# A nanobody against an Asp23/Gls24 family protein

The surface this binder covers is the edge of a β-strand, the loop leading into it and one face of a neighboring helix. It belongs to an Asp23/Gls24 family envelope stress response protein from Veillonellaceae, and the binder is a 124-residue nanobody.

Target sequence: MSSGGEGKDYVVSQAALEKIVRTAASGTTGVAPDKKVRLTVKQKDGAVTVQIQIAALYGSRLRELALAVQHHTAQAVRDMIGPDALTVDVTIDDIVMPREA

Starting binder sequence: EVQLLESGGGEVQPGGSLRLSCAASGFTLSSYGMSWYRQAPGKQREWVSTITSRGRTLYAESVKGRFTISRDNAKNTLYLQMSSLRAEDTAVYYCAKGRGVTVVVGLEGDYDYWGQGTLVTVKP

This is the structural model for those sequences.
Amino acid sequence: MSSGGEGKDYVVSQAALEKIVRTAASGTTGVAPDKKVRLTVKQKDGAVTVQIQIAALYGSRLRELALAVQHHTAQAVRDMIGPDALTVDVTIDDIVMPREA
Amino acid sequence: EVQLLESGGGEVQPGGSLRLSCAASGFTLSSYGMSWYRQAPGKQREWVSTITSRGRTLYAESVKGRFTISRDNAKNTLYLQMSSLRAEDTAVYYCAKGRGVTVVVGLEGDYDYWGQGTLVTVKP
């Protein structure tokens, strides 16, 4: 009732939400560790939209990587703030060689 | 014992209309995000529309302005009103139940129950 309403009236700070998303995405195996994950996160009326650009390590199965980043990010956002609706779009915009290559 | 049963599919001419229904049992439909997906022959299943537990509606760009998602809580039934149908709308349409109050739009793994599908064919 009132306690749930108060929690839903709050917006998690933009910085906190971006940190949650960045940590989840960069922590996914196959995402290049030396490239900063680029992201756009919007919150409005109980909906969260996340757009993520990652660099993949050469040799990664790209479709599987994109799905893994989506799942990991969605889980993190849901667990931390529980939005009404969540969209996670992942773009692989670079492929980088592993250091030993 | 959660079940989703789609109906209302059929053959329709371009520009025509159909209303799909998804009868839900074993859970309260309005407590979860619910989505429609579709799969054309030889293609991957794609997200069409979502209604959240709070009633917010979301649409894929390809169907905005032509499709309307809705629900009747007394009948525990989800609907998709389709208008201005085009050949590219031909597909098997599925309804899907989100795992909780948060619906992850477009991520198939976030839905725990799916209906059997209903075929929509748009032909001249």

All structures and binding outcomes here are computed predictions, not measurements. Residues are numbered sequentially along each chain, without an antibody numbering scheme.

At the start, the binder's CDR3 loop runs along target D84, A85 and L86 and reaches the helix at Q70, H71, A74 and R78. CDR2 gathers around target D84. Each trial mutates the baseline, meaning the best design so far, and is compared with it.

## CDR3 along the strand edge

Binder V103 forms backbone hydrogen bonds with target D84 and L86 and rests against A85, while binder V105 also pairs with the L86 backbone. Is the V103->P + V105->I variant expected to keep, gain or lose binding?

It is likely to lose binding, and it has no reliable modelled position on the target. Proline lacks the amide hydrogen used in strand pairing, which makes it the suspect, though this trial cannot separate the two mutations.

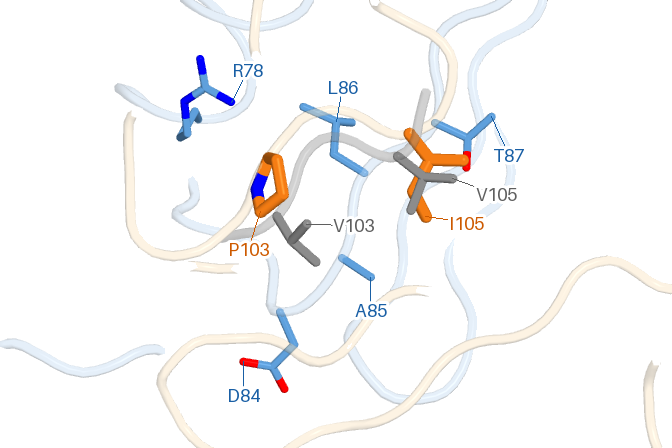
V103->P + V105->I, with old side chains in gray, new ones in orange and target R78, D84, A85, L86 and T87 in blue. Dashes in these pictures mark polar contacts in a single prediction; the text goes by what most predictions agree on, which may be fewer bonds.

Suppose someone swaps in V103->W alone, enlarging the side chain that lies against target A85. Would that be an upgrade for binding?

No, the prediction is a downgrade, with no dependable bound structure. Tryptophan can still make backbone hydrogen bonds, so its bulk may be what disturbs the pairing.

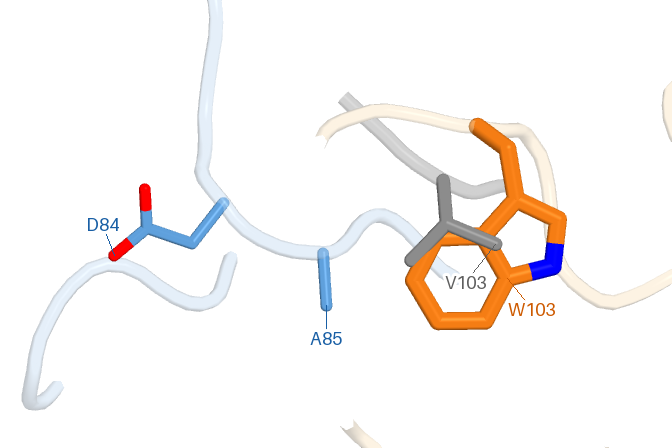
V103->W beside target D84 and A85.

Binder V101 only grazes target P83 and D84. Does V101->P weaken or strengthen the association?

It weakens the predicted association and leaves the binder's placement uncertain. With so little direct contact to lose, the likelier cause is that proline's rigid backbone reshapes CDR3 just before the paired segment.

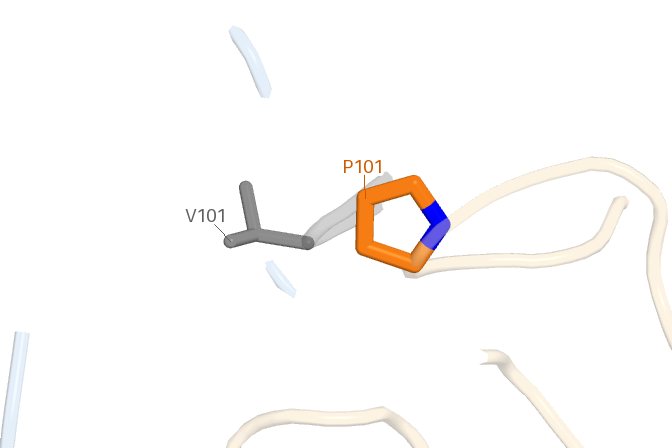
V101->P, with no target residue near enough to be drawn.

## Charged residues on the helix and loop

Binder D110 forms a salt bridge with R78 on the target helix. Should we expect D110->E to keep, gain or lose binding?

It is likely to gain binding, and this variant becomes the baseline. E110 keeps the salt bridge and also packs against and hydrogen-bonds to target H71. The extra methylene probably lets one carboxylate reach both helix residues. Elsewhere, binder R56 trades its contact with target A47 for a salt bridge with D84, and binder V104 loses contact with target L86.

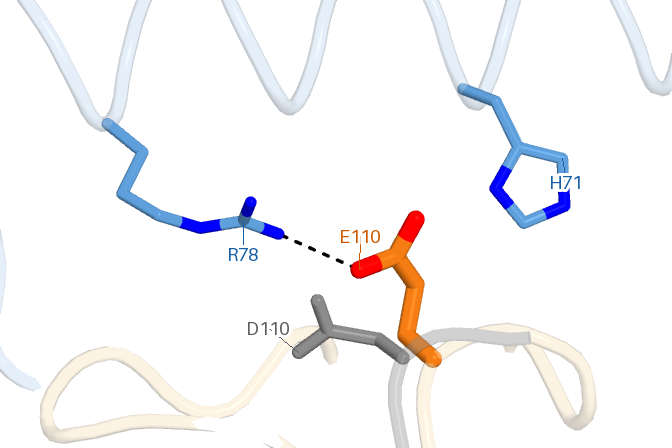
D110->E with target H71 and R78.

Binder R54 lies against target D84 and forms a salt bridge with it. Would swapping in R54->K be an upgrade?

No, it is predicted to be more of a wash, so the baseline retains R54. K54 still touches D84 but lacks the salt bridge. That bridge may be dispensable because binder R56 offers D84 another positive partner.

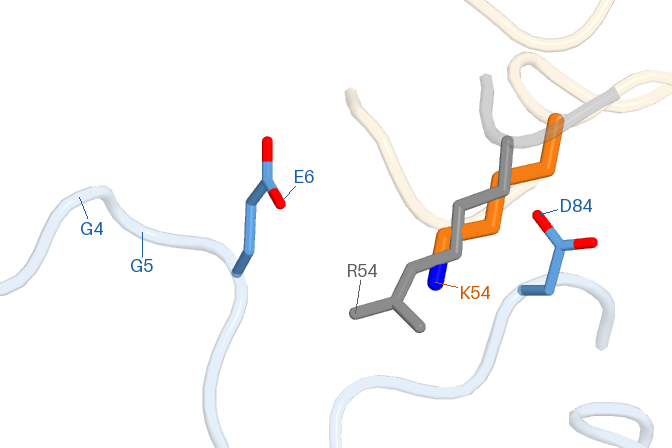
R54->K with target G4, G5, E6 and D84.

## Between the helix and the strand

Binder T102 sits against target R78 and P83 and hydrogen-bonds to the P83 backbone. Does T102->V weaken or strengthen the association?

It greatly weakens the predicted association, and no convincing complex emerges. Valine has nearly the shape of threonine, with a methyl in place of the hydroxyl, so the missing hydrogen bond is the likely cause.

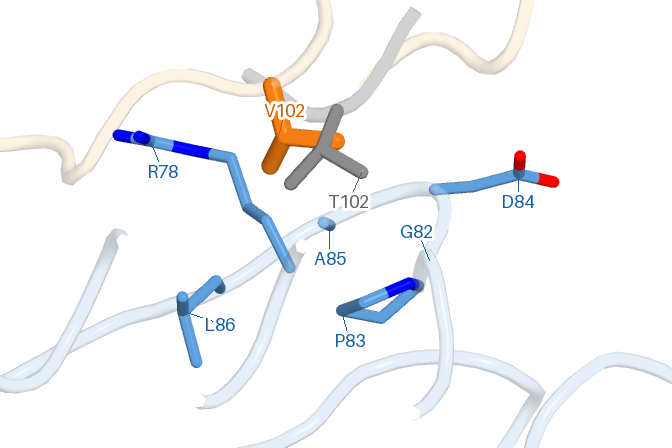
T102->V among target R78, G82, P83, D84, A85 and L86.

T102->Y replaces the same threonine, next to target R78 and P83, with a ring bearing a hydroxyl. Is this variant expected to keep, gain or lose binding?

It is likely to lose a great deal, and it cannot be placed reliably on the target. A hydroxyl alone seems insufficient: tyrosine holds it much farther out, probably beyond where the P83 backbone can accept it.

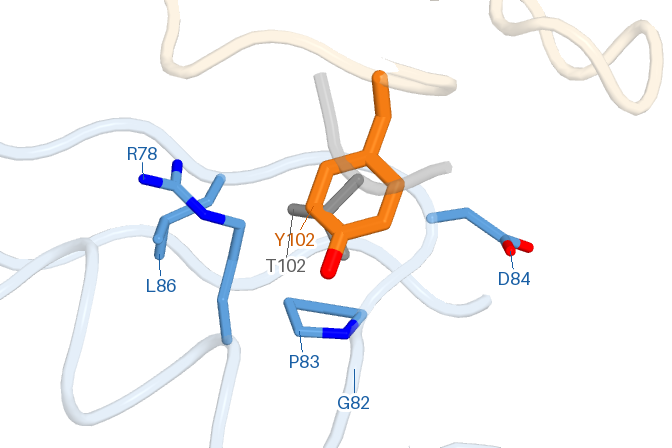
T102->Y among target R78, G82, P83, D84 and L86.

Suppose someone swaps in V103->H + V105->I, changing both binder valines that pair with the target backbone at D84 and L86. Would that be an upgrade?

No, it is a large predicted downgrade, without a trustworthy bound arrangement. Histidine is bigger and more polar than valine and may fit poorly against target A85, but this result alone cannot assign the blame.

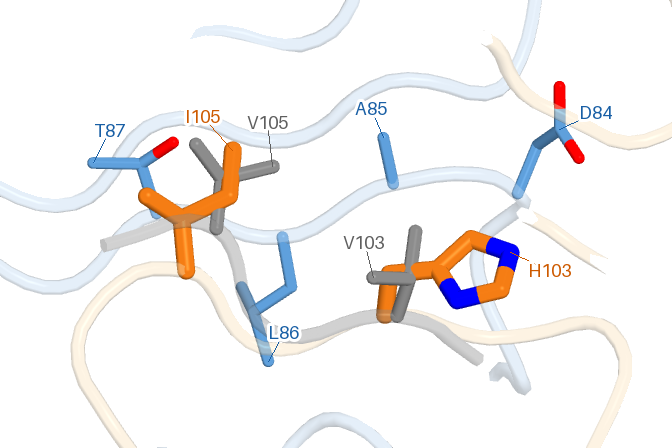
V103->H + V105->I along target D84, A85, L86 and T87.

Binder V105 meets target L86 through backbone hydrogen bonding. Does V105->P weaken or strengthen the association?

It weakens it sharply in the prediction, and the binder finds no clear position. Proline cannot donate a backbone hydrogen bond and sits badly in a paired strand, so it probably breaks the link to L86.

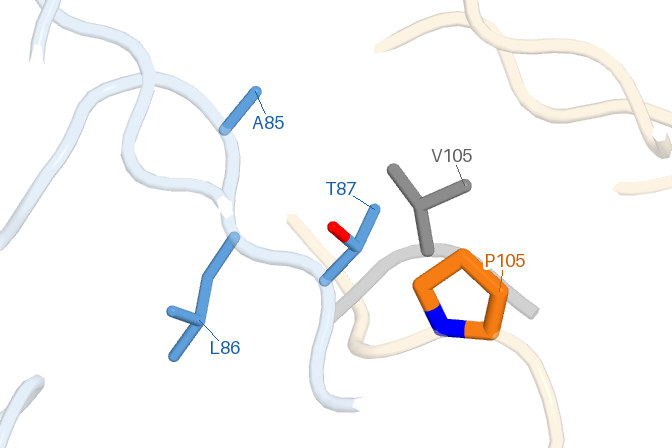
V105->P beside target A85, L86 and T87.

## The flanks of the paired strand

In CDR2, binder T52 rests against target D84. Should T52->S be expected to keep, gain or lose binding?

It is likely to lose heavily, with no well-defined complex to inspect. Serine retains the hydroxyl and drops only a methyl group. That methyl may supply the packing against D84 or help hold CDR2 in shape, although the contacts do not explain so large an effect.

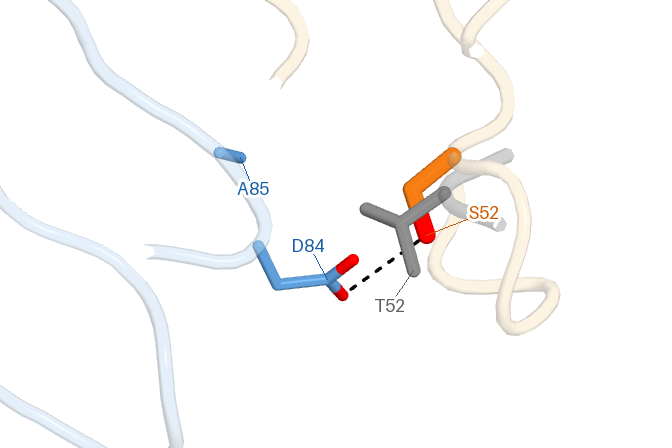
T52->S near target D84 and A85.

On the other flank, binder L107 lies against Q70 and H71 of the target helix. Would swapping in L107->S be an upgrade?

No, a severe downgrade is predicted, and the binding geometry becomes uncertain. Even polar residues such as glutamine and histidine offer surfaces for a leucine to cover, and serine is probably too short and polar to do so.

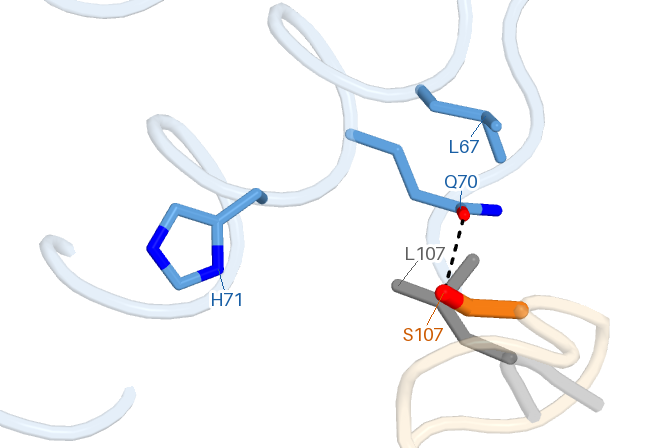
L107->S with target L67, Q70 and H71.

## CDR3 side chains around target P83 and L86

V105->Q puts a polar side chain on the binder residue whose backbone pairs with target L86. Does it weaken or strengthen the association?

It greatly weakens the computed association, leaving no credible docked structure. Glutamine retains its backbone amide hydrogen, so the side chain seems to matter too. A hydrophobic, strand-favoring residue may steady the pairing and shelter it from water.

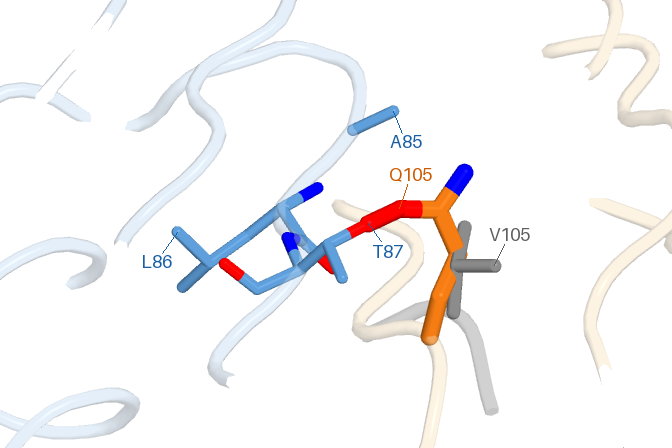
V105->Q beside target A85, L86 and T87.

T102->W places the largest side chain where the binder's threonine touches target R78 and bonds to the P83 backbone. Is it expected to keep, gain or lose binding?

A large loss is likely, and the bound position is unresolved. Together with valine and tyrosine, this suggests a site that needs both small size and a well-placed hydroxyl.

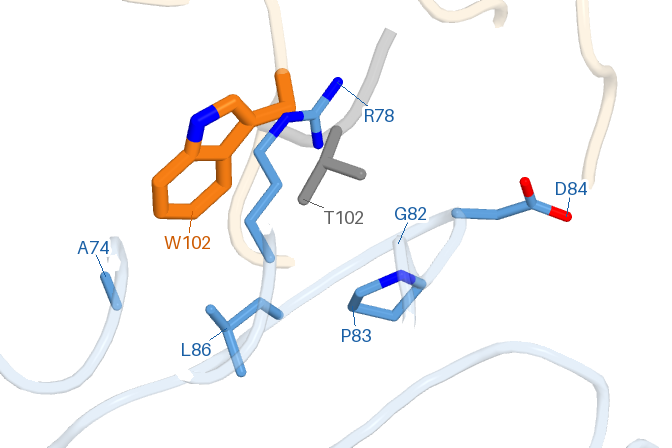
T102->W among target A74, R78, G82, P83, D84 and L86.

Suppose someone swaps in V105->I alone, adding one carbon to the binder residue paired with target L86. Would that be an upgrade?

Yes, it is a predicted upgrade, and I105 joins E110 in the baseline. The backbone pairing persists and no new contact appears, so the contacts do not explain the gain; better shielding of the strand edge is one possibility. The result also points to the mutations at binder position 103 as the cause of the losses in the two earlier pairs.

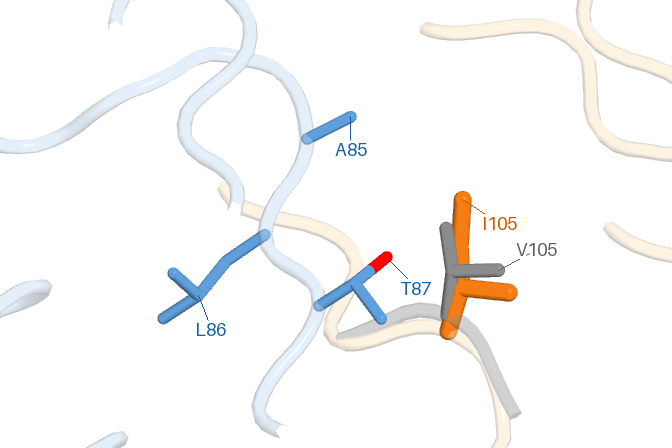
V105->I beside target A85, L86 and T87.

## Across the strand and the helix face

Binder I105 pairs with target L86, and binder L107 covers target Q70 and H71. Does I105->N + L107->N weaken or strengthen the association?

It weakens the predicted association by a wide margin, and no reliable interface remains. Two hydrophobic side chains become small amides that are costly to remove from water. Their shares cannot be separated, though polar mutations fare badly at each position singly.

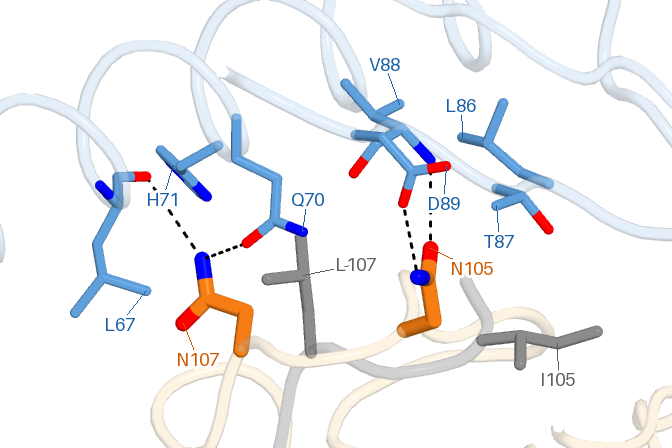
I105->N + L107->N with target L67, Q70, H71 and L86 through D89.

Binder E110 touches and hydrogen-bonds to target H71 while forming a salt bridge with R78. Is E110->Y expected to keep, gain or lose binding?

It is likely to lose binding. Y110 still lies against H71, but the hydrogen bond and salt bridge are gone, as is the contact between binder V104 and target A74. Ring packing apparently cannot replace a negative charge beside R78.

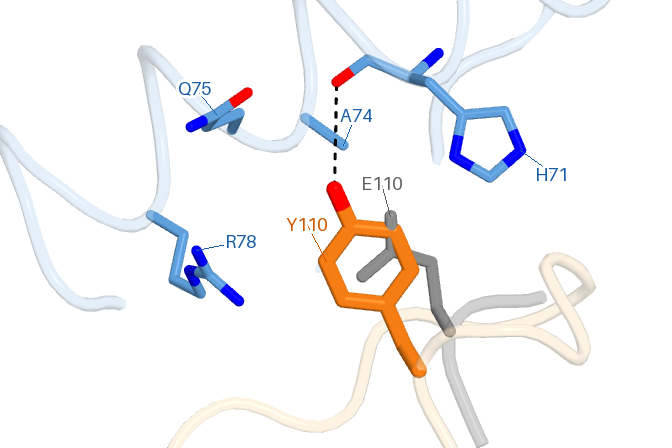
E110->Y with target H71, A74, Q75 and R78.

Binder G100 has no consistent contact with the target, and binder I105 pairs with the backbone of target L86. Would swapping in G100->Y + I105->W be an upgrade?

Yes, an upgrade is predicted, and both mutations enter the baseline. Y100 rests against target R78. W105 keeps the L86 pairing, spreads over target A47, A85, L86 and T87, and hydrogen-bonds to T87 through its own backbone. Binder T102 also gains contact with target A85. The rings probably cover surface that the smaller residues leave open, but neither mutation is tested alone, so neither can claim the gain.

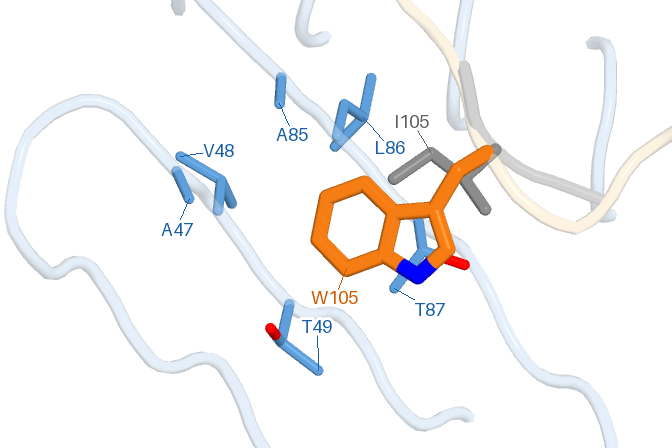
I105->W with target A47, V48, T49, A85, L86 and T87.

Binder Y100 now touches target R78, while binder T102 touches R78, P83 and A85 and bonds to the P83 backbone. Does Y100->G + T102->Y weaken or strengthen the association?

It weakens the modelled association severely, with no secure placement, so the baseline stands. Tyrosine at 102 is damaging on its own in an earlier trial and could account for this loss. The cost of removing Y100 remains unknown.

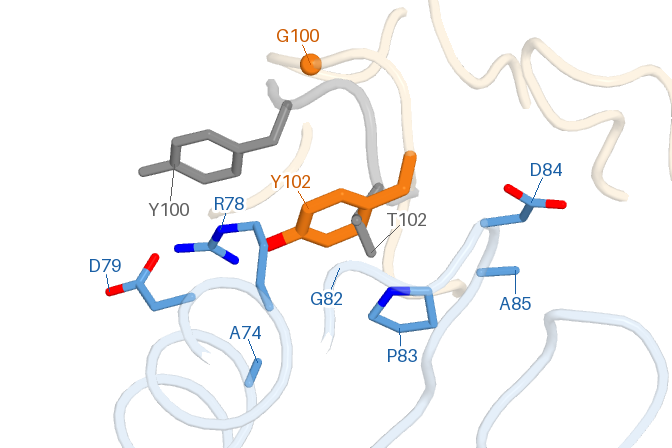
Y100->G + T102->Y laid onto the baseline's pose, with target A74, R78, D79 and G82 through A85.

## The whole interface

The best design carries G100->Y + V105->W + D110->E relative to the start. It is predicted to bind far better, and its interface is modelled with confidence.

Final binder sequence: EVQLLESGGGEVQPGGSLRLSCAASGFTLSSYGMSWYRQAPGKQREWVSTITSRGRTLYAESVKGRFTISRDNAKNTLYLQMSSLRAEDTAVYYCAKGRYVTVVWGLEGEYDYWGQGTLVTVKP

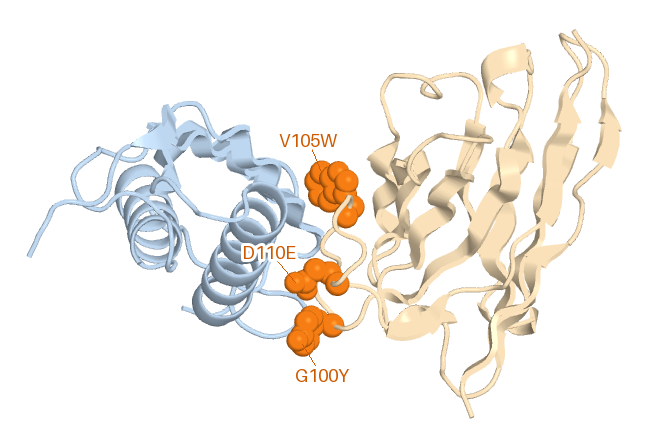
The final complex, with the target in pale blue, the binder in pale orange and the changed side chains Y100, W105 and E110 as orange spheres.

The predictions favor a binder whose CDR3 pairs with the target backbone at D84 and L86 through positions 103 and 105. They favor a compact valine at 103 and a hydrophobic residue at 105, where isoleucine improves on valine and tryptophan, together with Y100, does best.

Around that strand, they favor threonine at binder position 102 for the backbone of target P83, leucine at 107 for target Q70 and H71, and glutamate at 110 to span target H71 and R78. In CDR2, beside target D84, they prefer threonine to serine at 52 and accept arginine or lysine at 54.

They disfavor proline in or just before the paired segment, large rings at binder positions 102 and 103, polar side chains at 105 and 107, and a neutral ring in place of the acid at 110. Even conservative mutations call for care, since removing the hydroxyl of binder T102 or the methyl of binder T52 brings a large predicted loss.